The target is the META domain protein from Corynebacterium.

Target sequence: MKARVLAIAAVGVLAACSAPPPTITEATWQVTNIWTDPGAPAAVPVGGALAFGEASLAGTTGCSPIQGAVTFTRDGATVAAKDAQSVTIDRIEVEAAPADCRAAWTHEQLSALLVPGATFDLYQPHDTELTLTLRGDEIDRPAIGLSSLG

Starting binder sequence: GLSTKEEIKVLKKILKILKEMAAAAKKNFVKDIKDLRAIWKYLKSKGEEEEAEGVKKMMTNVVHPEFHTELPLNQMIKVAKKEIKKAEKELQ

This is the structural model for those sequences.
Amino acid sequence: MKARVLAIAAVGVLAACSAPPPTITEATWQVTNIWTDPGAPAAVPVGGALAFGEASLAGTTGCSPIQGAVTFTRDGATVAAKDAQSVTIDRIEVEAAPADCRAAWTHEQLSALLVPGATFDLYQPHDTELTLTLRGDEIDRPAIGLSSLG
Amino acid sequence: GLSTKEEIKVLKKILKILKEMAAAAKKNFVKDIKDLRAIWKYLKSKGEEEEAEGVKKMMTNVVHPEFHTELPLNQMIKVAKKEIKKAEKELQ
């Protein structure tokens, strides 16, 4: 096999799995970055937080509560969150932002990304850091950076 | 496809990008991401889909430095050097 660049990239995956991460479901994840503009650095938003159950999502856009259902998967199979490579939004409910919400941009970005059918690849390089990267064919995939409140 | 010589050239460009990222105390990463995107586009144009997928994974899983306090850059550099050495041996 002649996949030399893929071998370089696989190091990142192995590093992410080198220590057992804390369970994704045991933390509240503060949104620290959103990357949706491929020509710019990731934005540092005002507000936003996510918390996962084994089949659920809760949180805030900074303006409105988030409630939803999710499925954690690995190699196409539903698994526990601790074993997952990805998470799919099965259902999501987010109310419209109140007028004059300071976090309106964050609300708009999270509302656009967290939609039914969206699948995010999970990357947890550290026990307090989690990245959700939208699955897709383009190289410039939108991403949400998260930190635990711990 | 790529010849072995062309592949070595691509790997050396990737190695340079990784070294630049490892050396930066702050953000040069917009340029490095742009350079990786150019490599991805080049590999796609040559029908090298598996190698292009490698660049895409590199971009999205390990090279969003704005999101992470640590990156496995030293390990990636080590693997990149190893792969270059293997490819150069194949040219002999």
């Amino acid at each position: 096999m002649k996949a030399r660049v893929l071998a370089i990239a696989a190091v990142g995956v192995l590093a992410a799995c080198s220590a057992p991460p804390p369970t994704i479901t045991e933390a509240t994840w503060q949104v620290t970055n959103i990357w949706t503009d491929p020509g710019a650095p990731a934005a540092v938003p005002v507000g936003g937080a996510l918390a996962f159950g084994e089949a659920s999502l809760a949180g805030t856009t900074g303006c409105s509560p988030i409630q939803g259902a999710v499925t954690f998967t690995r190699d196409g199979a539903t698994v526990a969150a601790k074993d997952a490579q990805s998470v799919t939004i099965d259902r999501i409910e987010v109310e419209a932002a109140p007028a004059d919400c300071r976090a309106a941009w964050t609300h708009e970005q999270l509302s656009a990304l967290l939609v039914p059918g969206a699948t995010f690849d999970l990357y947890q390089p550290h026990d307090t850091e989690l990245t959700l990267t939208l699955r897709g064919d383009e190289i410039d995939r939108p991403a949400i950076g998260l930190s635990s409140l711990g | 496809g790529l010849s072995t010589k062309e592949e070595i050239k691509v790997l050396k460009k990737i190695l340079k990008i990784l070294k630049e990222m490892a050396a930066a105390a702050k953000k040069n990463f917009v340029k490095d991401i742009k350079d990786l995107r150019a490599i991805w586009k080049y590999l796609k144009s040559k029908g090298e889909e598996e190698e292009a997928e490698g660049v895409k994974k590199m971009m999205t899983n390990v090279v969003h430095p704005e999101f992470h306090t640590e990156l496995p850059l030293n390990q990636m550099i080590k693997v990149a050097k190893k792969e270059i050495k293997k490819a150069e041996k194949e040219l002999q």

Every structure and outcome here comes from computation, so better and worse reflect predictions and not measured affinities.

## Variant 1: position 67

The binder's Phe67, in helix 2, lies against the target's Asn33, Ala42, Thr131, Ala143, Ile144 and Gly145. Is Phe67Tyr predicted to bind less well than the baseline, the best design so far, which here is the starting binder?

Result: Yes, less well, and the binder can no longer be placed reliably. Tyrosine adds only a hydroxyl, so the site probably lacks room or a hydrogen-bond partner for it. Phe67 stays.

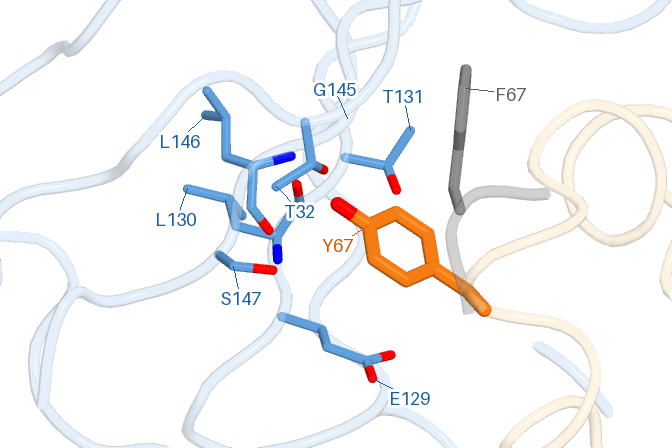
Phe67Tyr laid onto the earlier pose near the target's Glu129, Thr131 and Gly145, with the old side chain gray, the new one orange and target residues blue. Dashes in these pictures mark polar contacts in a single prediction; the discussion ignores those that don't recur across predictions.

## Variant 2: positions 2 and 18

The binder's Leu2, in a loop, has no lasting hold on the target, and Leu18, in helix 1, only grazes the target's Ile8. Would Leu2Tyr/Leu18Phe strengthen the predicted grip?

Result: No, it weakens it, and no dependable complex emerges. A ring at 18 might crowd the binder's own helices, but either swap could be responsible. Both are dropped.

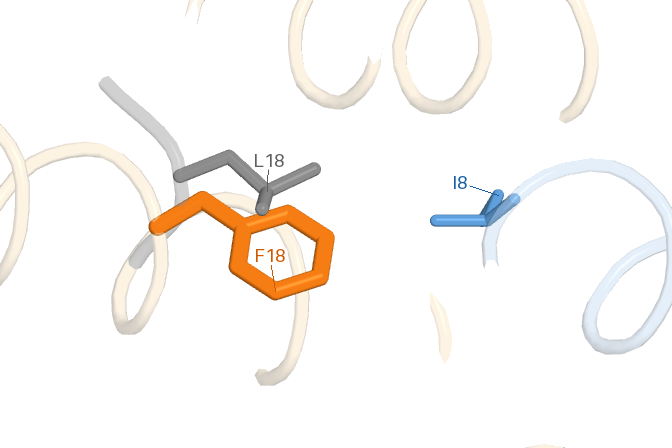
Leu18Phe beside the target's Ile8.

## Variant 3: positions 30 and 65

The binder's Val30, in helix 1, rests on the target's Pro41, while Pro65, in helix 2, makes no consistent contact. How does Val30Met/Pro65Lys change predicted binding?

Result: It boosts it. Met30 reaches along the target's loop to cover Gly39, Ala40 and Pro41, while Lys65 stays disengaged. The binder resettles: its Lys26 meets Pro41 and its Phe29 meets Trp35 and Pro41, as some contacts with the target's Ala3, Arg4 and Val5 disappear. Methionine's reach may help, as may removing a proline from a helix, and the two cannot be separated. This becomes the baseline.

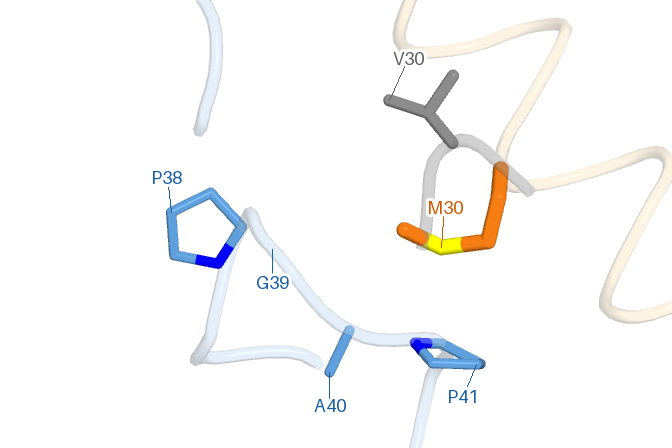
Val30Met by the target's Gly39, Ala40 and Pro41, with the old binder laid onto the new pose.

## Variant 4: positions 26 and 76

The binder's Lys26, in helix 1, leans on the target's Pro41, and Met76, in helix 2, currently has no regular partner. Should Lys26Tyr/Met76Phe be considered a predicted downgrade?

Result: No, it is essentially a lateral move. Tyr26 keeps Pro41, and Phe76 finds the target's Val11 and Gly12. However, the binder's Thr60 leaves Tyr123, and its His64 loses Pro125 and a hydrogen bond to Glu129. Gains and losses may cancel, and the baseline stands.

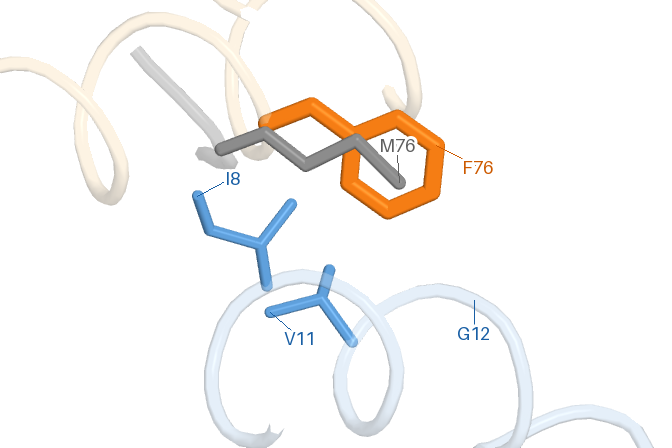
Met76Phe near the target's Ile8, Val11 and Gly12.

## Variant 5: positions 26 and 63

The binder's Lys26 touches the target's Pro41, and Val63, in helix 2, sits against the target's Trp35. How does Lys26Asp/Val63Tyr fare against the baseline in the prediction?

Result: It fares far worse, with no trustworthy placement. Tyrosine may be too large for valine's spot beside Trp35, or a negative charge may be unwelcome near Pro41. Neither swap is kept.

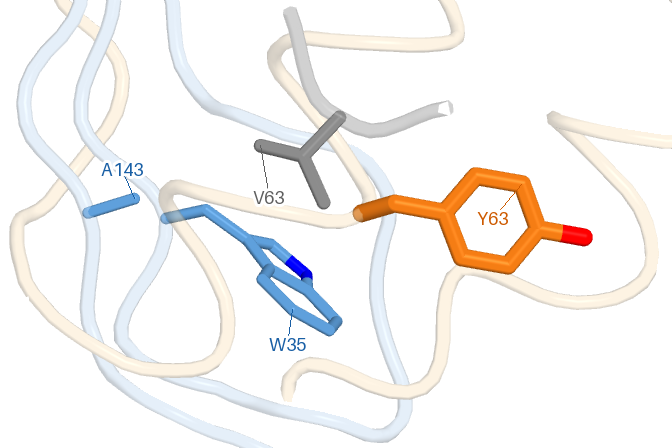
Val63Tyr laid onto the earlier pose, by the target's Trp35 and Ala143.

## Variant 6: position 29

The binder's Phe29, in helix 1, contacts both Trp35 and Pro41 of the target. Is Phe29Met expected to bind less well than the baseline?

Result: Yes, less well, and the docking becomes uncertain. Methionine is also hydrophobic, so the loss suggests that a flat, rigid ring suits these tryptophan and proline rings better than a flexible chain does. Phe29 stays.

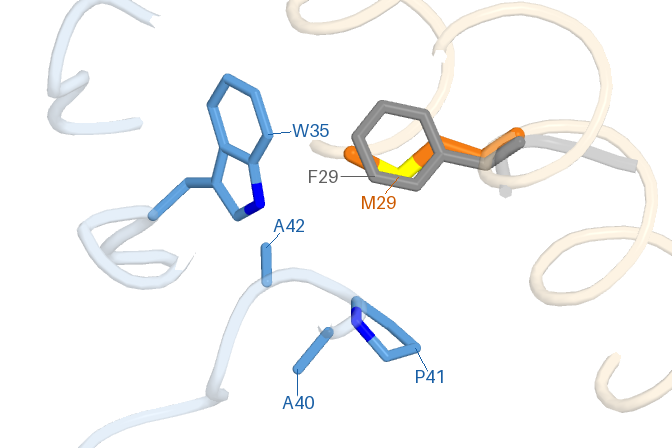
Phe29Met near the target's Trp35, Pro41 and Ala42.

## Variant 7: positions 70 and 80

In the binder's helix 2, Glu70 brushes the target's Ala42 and Val44, and Ala80 has no persistent contact. Would Glu70Tyr/Ala80Met strengthen the modelled grip?

Result: No, it stays roughly where it was. Tyr70 merely skims Asn33 and Ala42, while Met80 reaches the target's Ile8. Extra bulk at these spots appears tolerated without adding much. The baseline is unchanged.

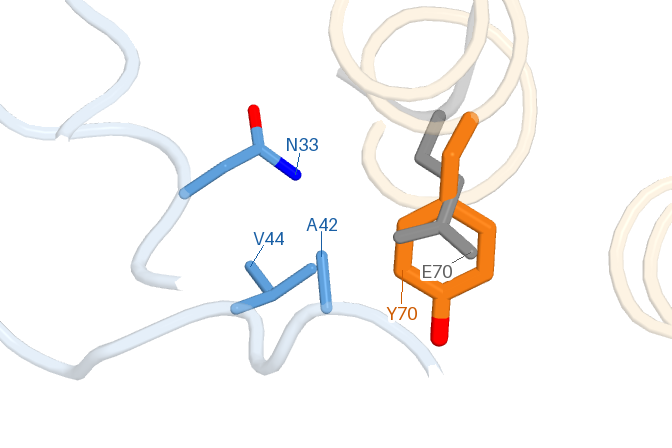
Glu70Tyr near the target's Asn33, Ala42 and Val44.

## Variant 8: positions 61 and 63

The binder's Asn61, in helix 2, hydrogen-bonds to the target's Tyr123, and Val63 adjoins the target's Trp35. What does Asn61Ala/Val63Arg do to predicted binding?

Result: It erodes it. Ala61 still touches Tyr123 but its side chain cannot hydrogen-bond. Arg63 remains against Trp35, yet the binder's Phe29 loses Trp35 and Pro41, and its Met30 loses Ala40. The long, charged arginine may displace helix 1, though the missing bond could also matter. Both swaps are discarded.

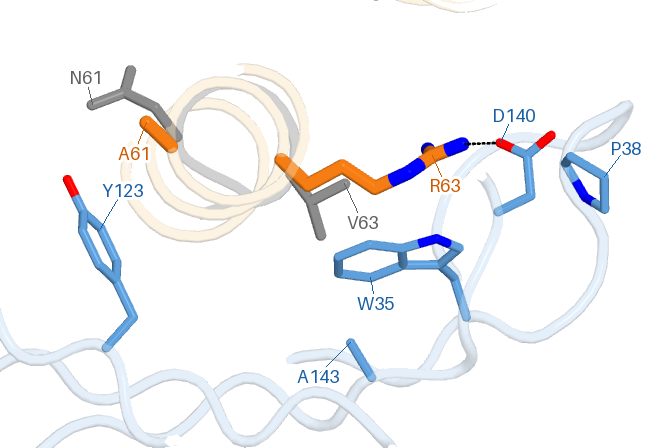
Asn61Ala/Val63Arg with the target's Trp35, Tyr123 and Asp140.

## Variant 9: position 26

The binder's Lys26 lies against Pro41 in the target's loop. Is Lys26Asn a downgrade from the baseline, as modelled?

Result: No, it is a large upgrade. Asn26 still meets Pro41, but the binder repositions. Its Lys56 gains a hydrogen bond to the backbone of the target's Asp137, its His68 gains one to Glu129, and its Leu71 settles against Glu129. Meanwhile its Thr60 gives up Tyr123, and its His64 gives up Pro125 and Glu129.

A short, neutral side chain may let the binder seat better. That would fit the lack of gain with bulky tyrosine and the loss with charged aspartate, although both came with other swaps. Asn26 joins the baseline.

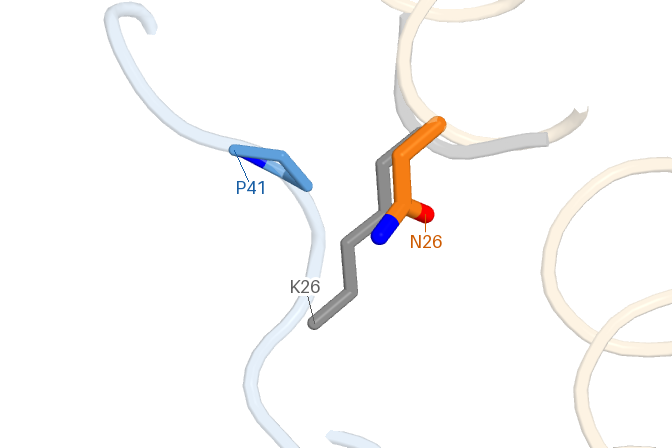
Lys26Asn beside the target's Pro41, with the old binder laid onto the new pose.

## Variant 10: positions 37 and 74

The binder's Arg37, in helix 1, forms a salt bridge with the target's Asp140 and a hydrogen bond to the backbone of Pro38. Asn74, in helix 2, touches the target's Val44. How is Arg37Pro/Asn74Arg predicted to fare?

Result: Far worse, with no credible docking. Proline can make neither of arginine's bonds and tends to disrupt helices, making it the likelier cause, though Arg74 may contribute. The baseline holds.

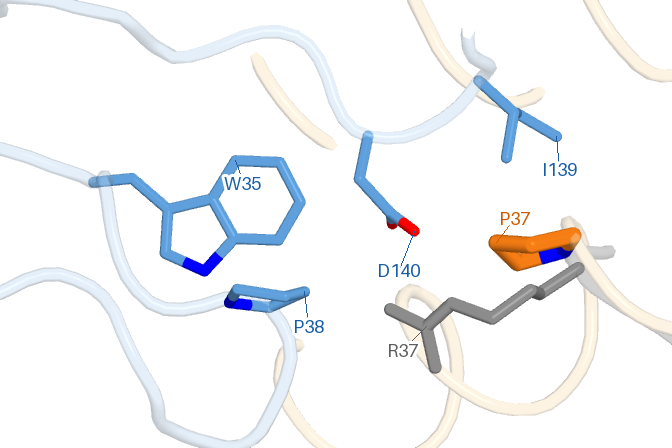
Arg37Pro laid onto the earlier pose, near the target's Pro38, Ile139 and Asp140.

## Variant 11: position 75

The binder's Gln75, in helix 2, only just reaches the target's Ser147. Does Gln75Glu bind less well in the prediction?

Result: Yes, much less well. Glu75 grazes the target's Val11, and the binder moves. Its Glu7 and Leu11 engage Arg4 and its Ile14 meets Val5, but Asn26 leaves Pro41, and the Lys56 bond to Asp137 and the His68 bond to Glu129 break. Since glutamate is nearly glutamine's shape, the added charge probably upsets the seating. Gln75 stays.

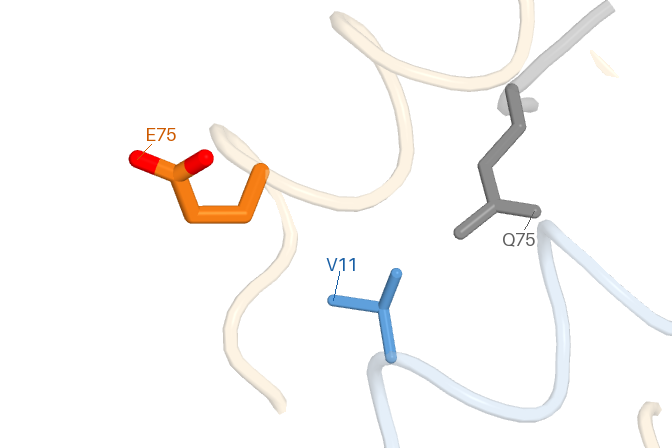
Gln75Glu near the target's Val11, with the old binder laid onto the new pose.

## Variant 12: positions 33 and 37

In the binder's helix 1, Ile33 presses against the target's Trp35, and Arg37 bonds to Pro38 and Asp140. Would Ile33Phe/Arg37Glu tighten the predicted grip?

Result: No, it weakens it greatly, leaving the complex unresolved. Glutamate would face Asp140 with a like charge, and phenylalanine could overcrowd Trp35. Either might explain the loss, and neither is retained.

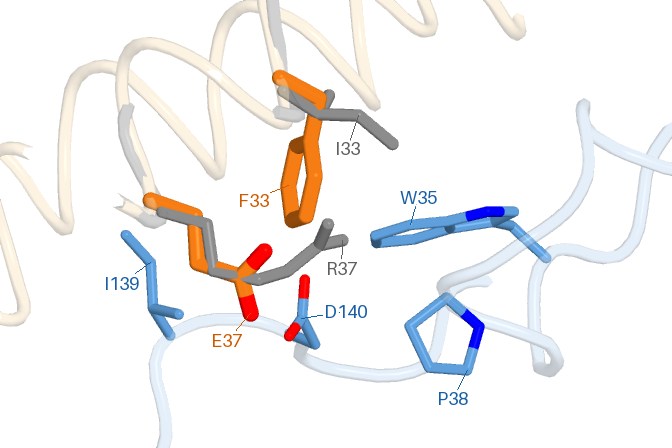
Ile33Phe/Arg37Glu laid onto the earlier pose, by the target's Trp35, Pro38 and Asp140.

## Variant 13: positions 37 and 67

The binder's Arg37 ties down the target's Pro38 and Asp140, while Phe67 nestles among Asn33, Trp35, Ala42, Thr131 and the strand from Ala143 to Gly145. How does Arg37Trp/Phe67His alter computed binding?

Result: It erodes it severely, and no convincing arrangement is found. Tryptophan cannot form the salt bridge, and histidine is smaller and more polar than phenylalanine. As with Tyr67, a polar ring may suit that site poorly, but the blame cannot be divided. Both swaps are dropped.

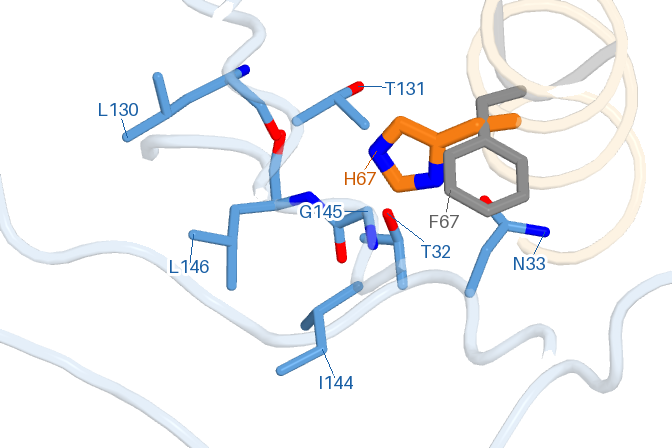
Phe67His laid onto the earlier pose, near the target's Asn33, Thr131, Ile144 and Gly145.

## Variant 14: positions 63 and 86

The binder's Val63 touches the target's Trp35, while Lys86, further along helix 2, has no stable partner. Should Val63Ile/Lys86Glu count as a predicted downgrade?

Result: No, it comes out about level. Ile63 keeps Trp35, and Glu86 brushes the target's Arg4. The binder shifts, bringing its Glu7 to Met1 and Arg4 and its Leu11 to Arg4, without net benefit. Isoleucine probably fits because it resembles valine, unlike the tyrosine and arginine tried here. The baseline stands.

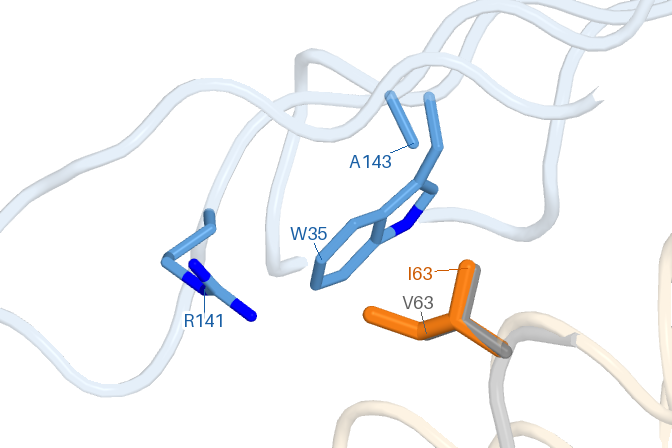
Val63Ile near the target's Trp35, Arg141 and Ala143, with the old binder laid onto the new pose.

## Variant 15: positions 51 and 54

Neither Glu51 nor Gly54, in the binder's helix 2, consistently touches the target in this baseline. How does Glu51Asp/Gly54Ala compare in predicted binding?

Result: It fares about equally. The new residues also stay off the target, which likely explains why these modest changes matter little. They are not carried forward.

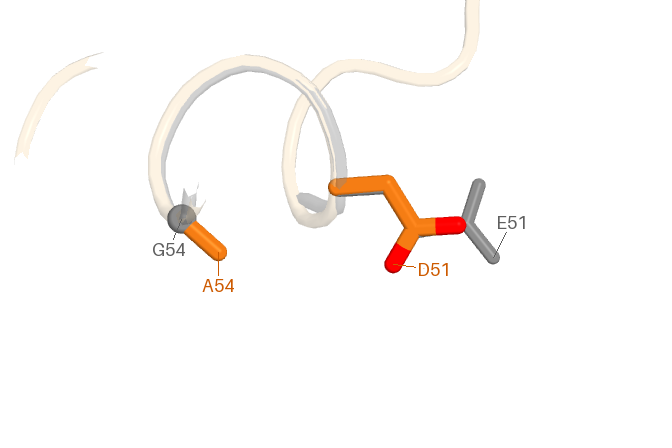
Glu51Asp/Gly54Ala, with the old binder laid onto the new pose and no target residue close enough to draw.

## Variant 16: positions 22 and 58

The binder's Ala22, in helix 1, and Met58, in helix 2, both lack a lasting target contact. Is Ala22Lys/Met58Ala expected to bind less well?

Result: No, it is predicted to bind better. Lys22 just skims the target's Val44, and Ala58 remains out of contact. The binder adjusts so that its Glu7 forms a salt bridge with Arg4, its Leu11 meets Arg4 and its Met76 meets Ile8. The effect seems indirect, and the contacts do not fully explain it, since similar Arg4 contacts appeared earlier without a gain. Both swaps enter the baseline.

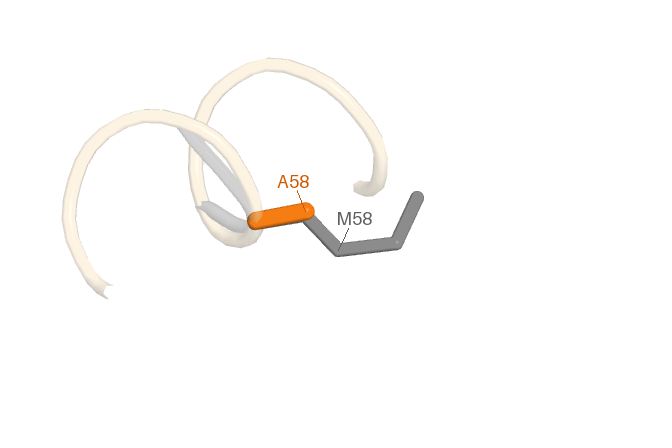
Met58Ala, with the old binder laid onto the new pose and no target residue within drawing range.

## Variant 17: positions 14 and 37

In the binder's helix 1, Ile14 lightly touches the target's Ile8, and Arg37 still bonds to Pro38 and Asp140. Would Ile14Val/Arg37Tyr strengthen the computed grip?

Result: No, it weakens it sharply, and the binder's placement becomes unreliable. Tyrosine lacks the positive charge that complements Asp140. Every variant replacing Arg37 has done far worse, which strongly implicates it, although each carried a second swap. The baseline is kept.

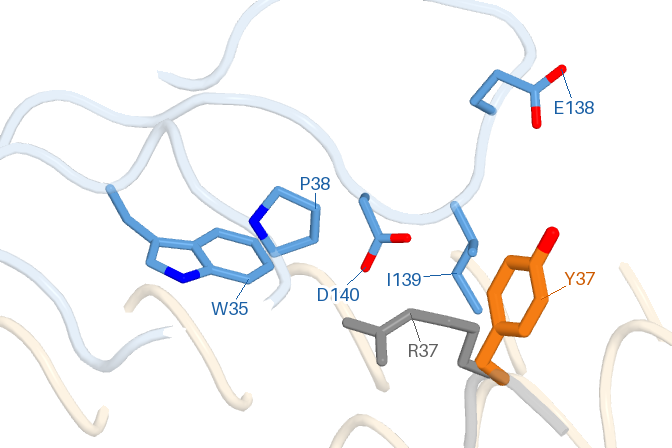
Arg37Tyr laid onto the earlier pose, near the target's Pro38, Ile139 and Asp140.

## What the predictions favor

The best design carries Ala22Lys/Lys26Asn/Val30Met/Met58Ala/Pro65Lys. It is predicted to bind far better than the start, with a confidently modelled interface.

Final binder sequence: GLSTKEEIKVLKKILKILKEMKAAANKNFMKDIKDLRAIWKYLKSKGEEEEAEGVKKAMTNVVHKEFHTELPLNQMIKVAKKEIKKAEKELQ

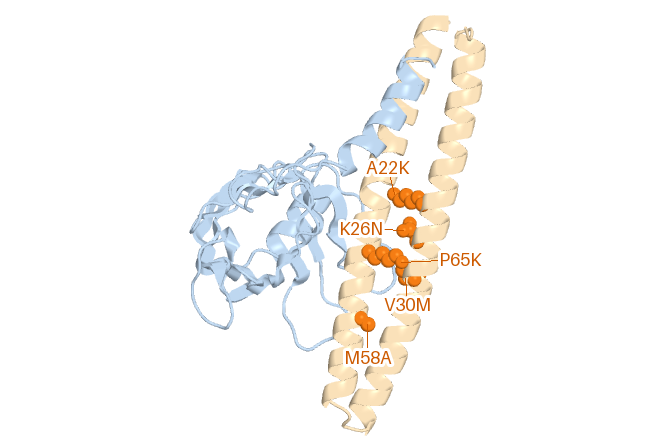
The final complex, with the target pale blue, the binder pale orange and side chains that differ from the start as orange spheres.

The predictions favor a nonpolar cluster around the target's Trp35 and Pro41: phenylalanine at binder positions 29 and 67, with Phe67 also covering Thr131 and Ala143 to Gly145, and compact branched residues at 33 and 63. Along the loop from Gly39 to Pro41, they favor a short, neutral asparagine at 26 and probably a long methionine at 30.

Polar contacts frame this cluster. The binder's Arg37 appears essential opposite Asp140 and the Pro38 backbone. Its Lys56 bonds to the backbone of Gly136 and Asp137, Thr60 to Arg141, and His68 to Glu129, though these were not varied. At the target's N-terminal helix, the binder's Glu7, Glu83 and Glu90 pair with Arg4, while Gln75, Met76, Val79 and Ala80 cover Ile8 and Val11. Added contacts there do not reliably improve the prediction.

The clearest things to avoid are a hydroxyl on the ring at 67, a flexible chain in place of the ring at 29, and a negative charge at 75. Paired swaps also argue against replacing Arg37 and, less firmly, against large or charged residues at 63.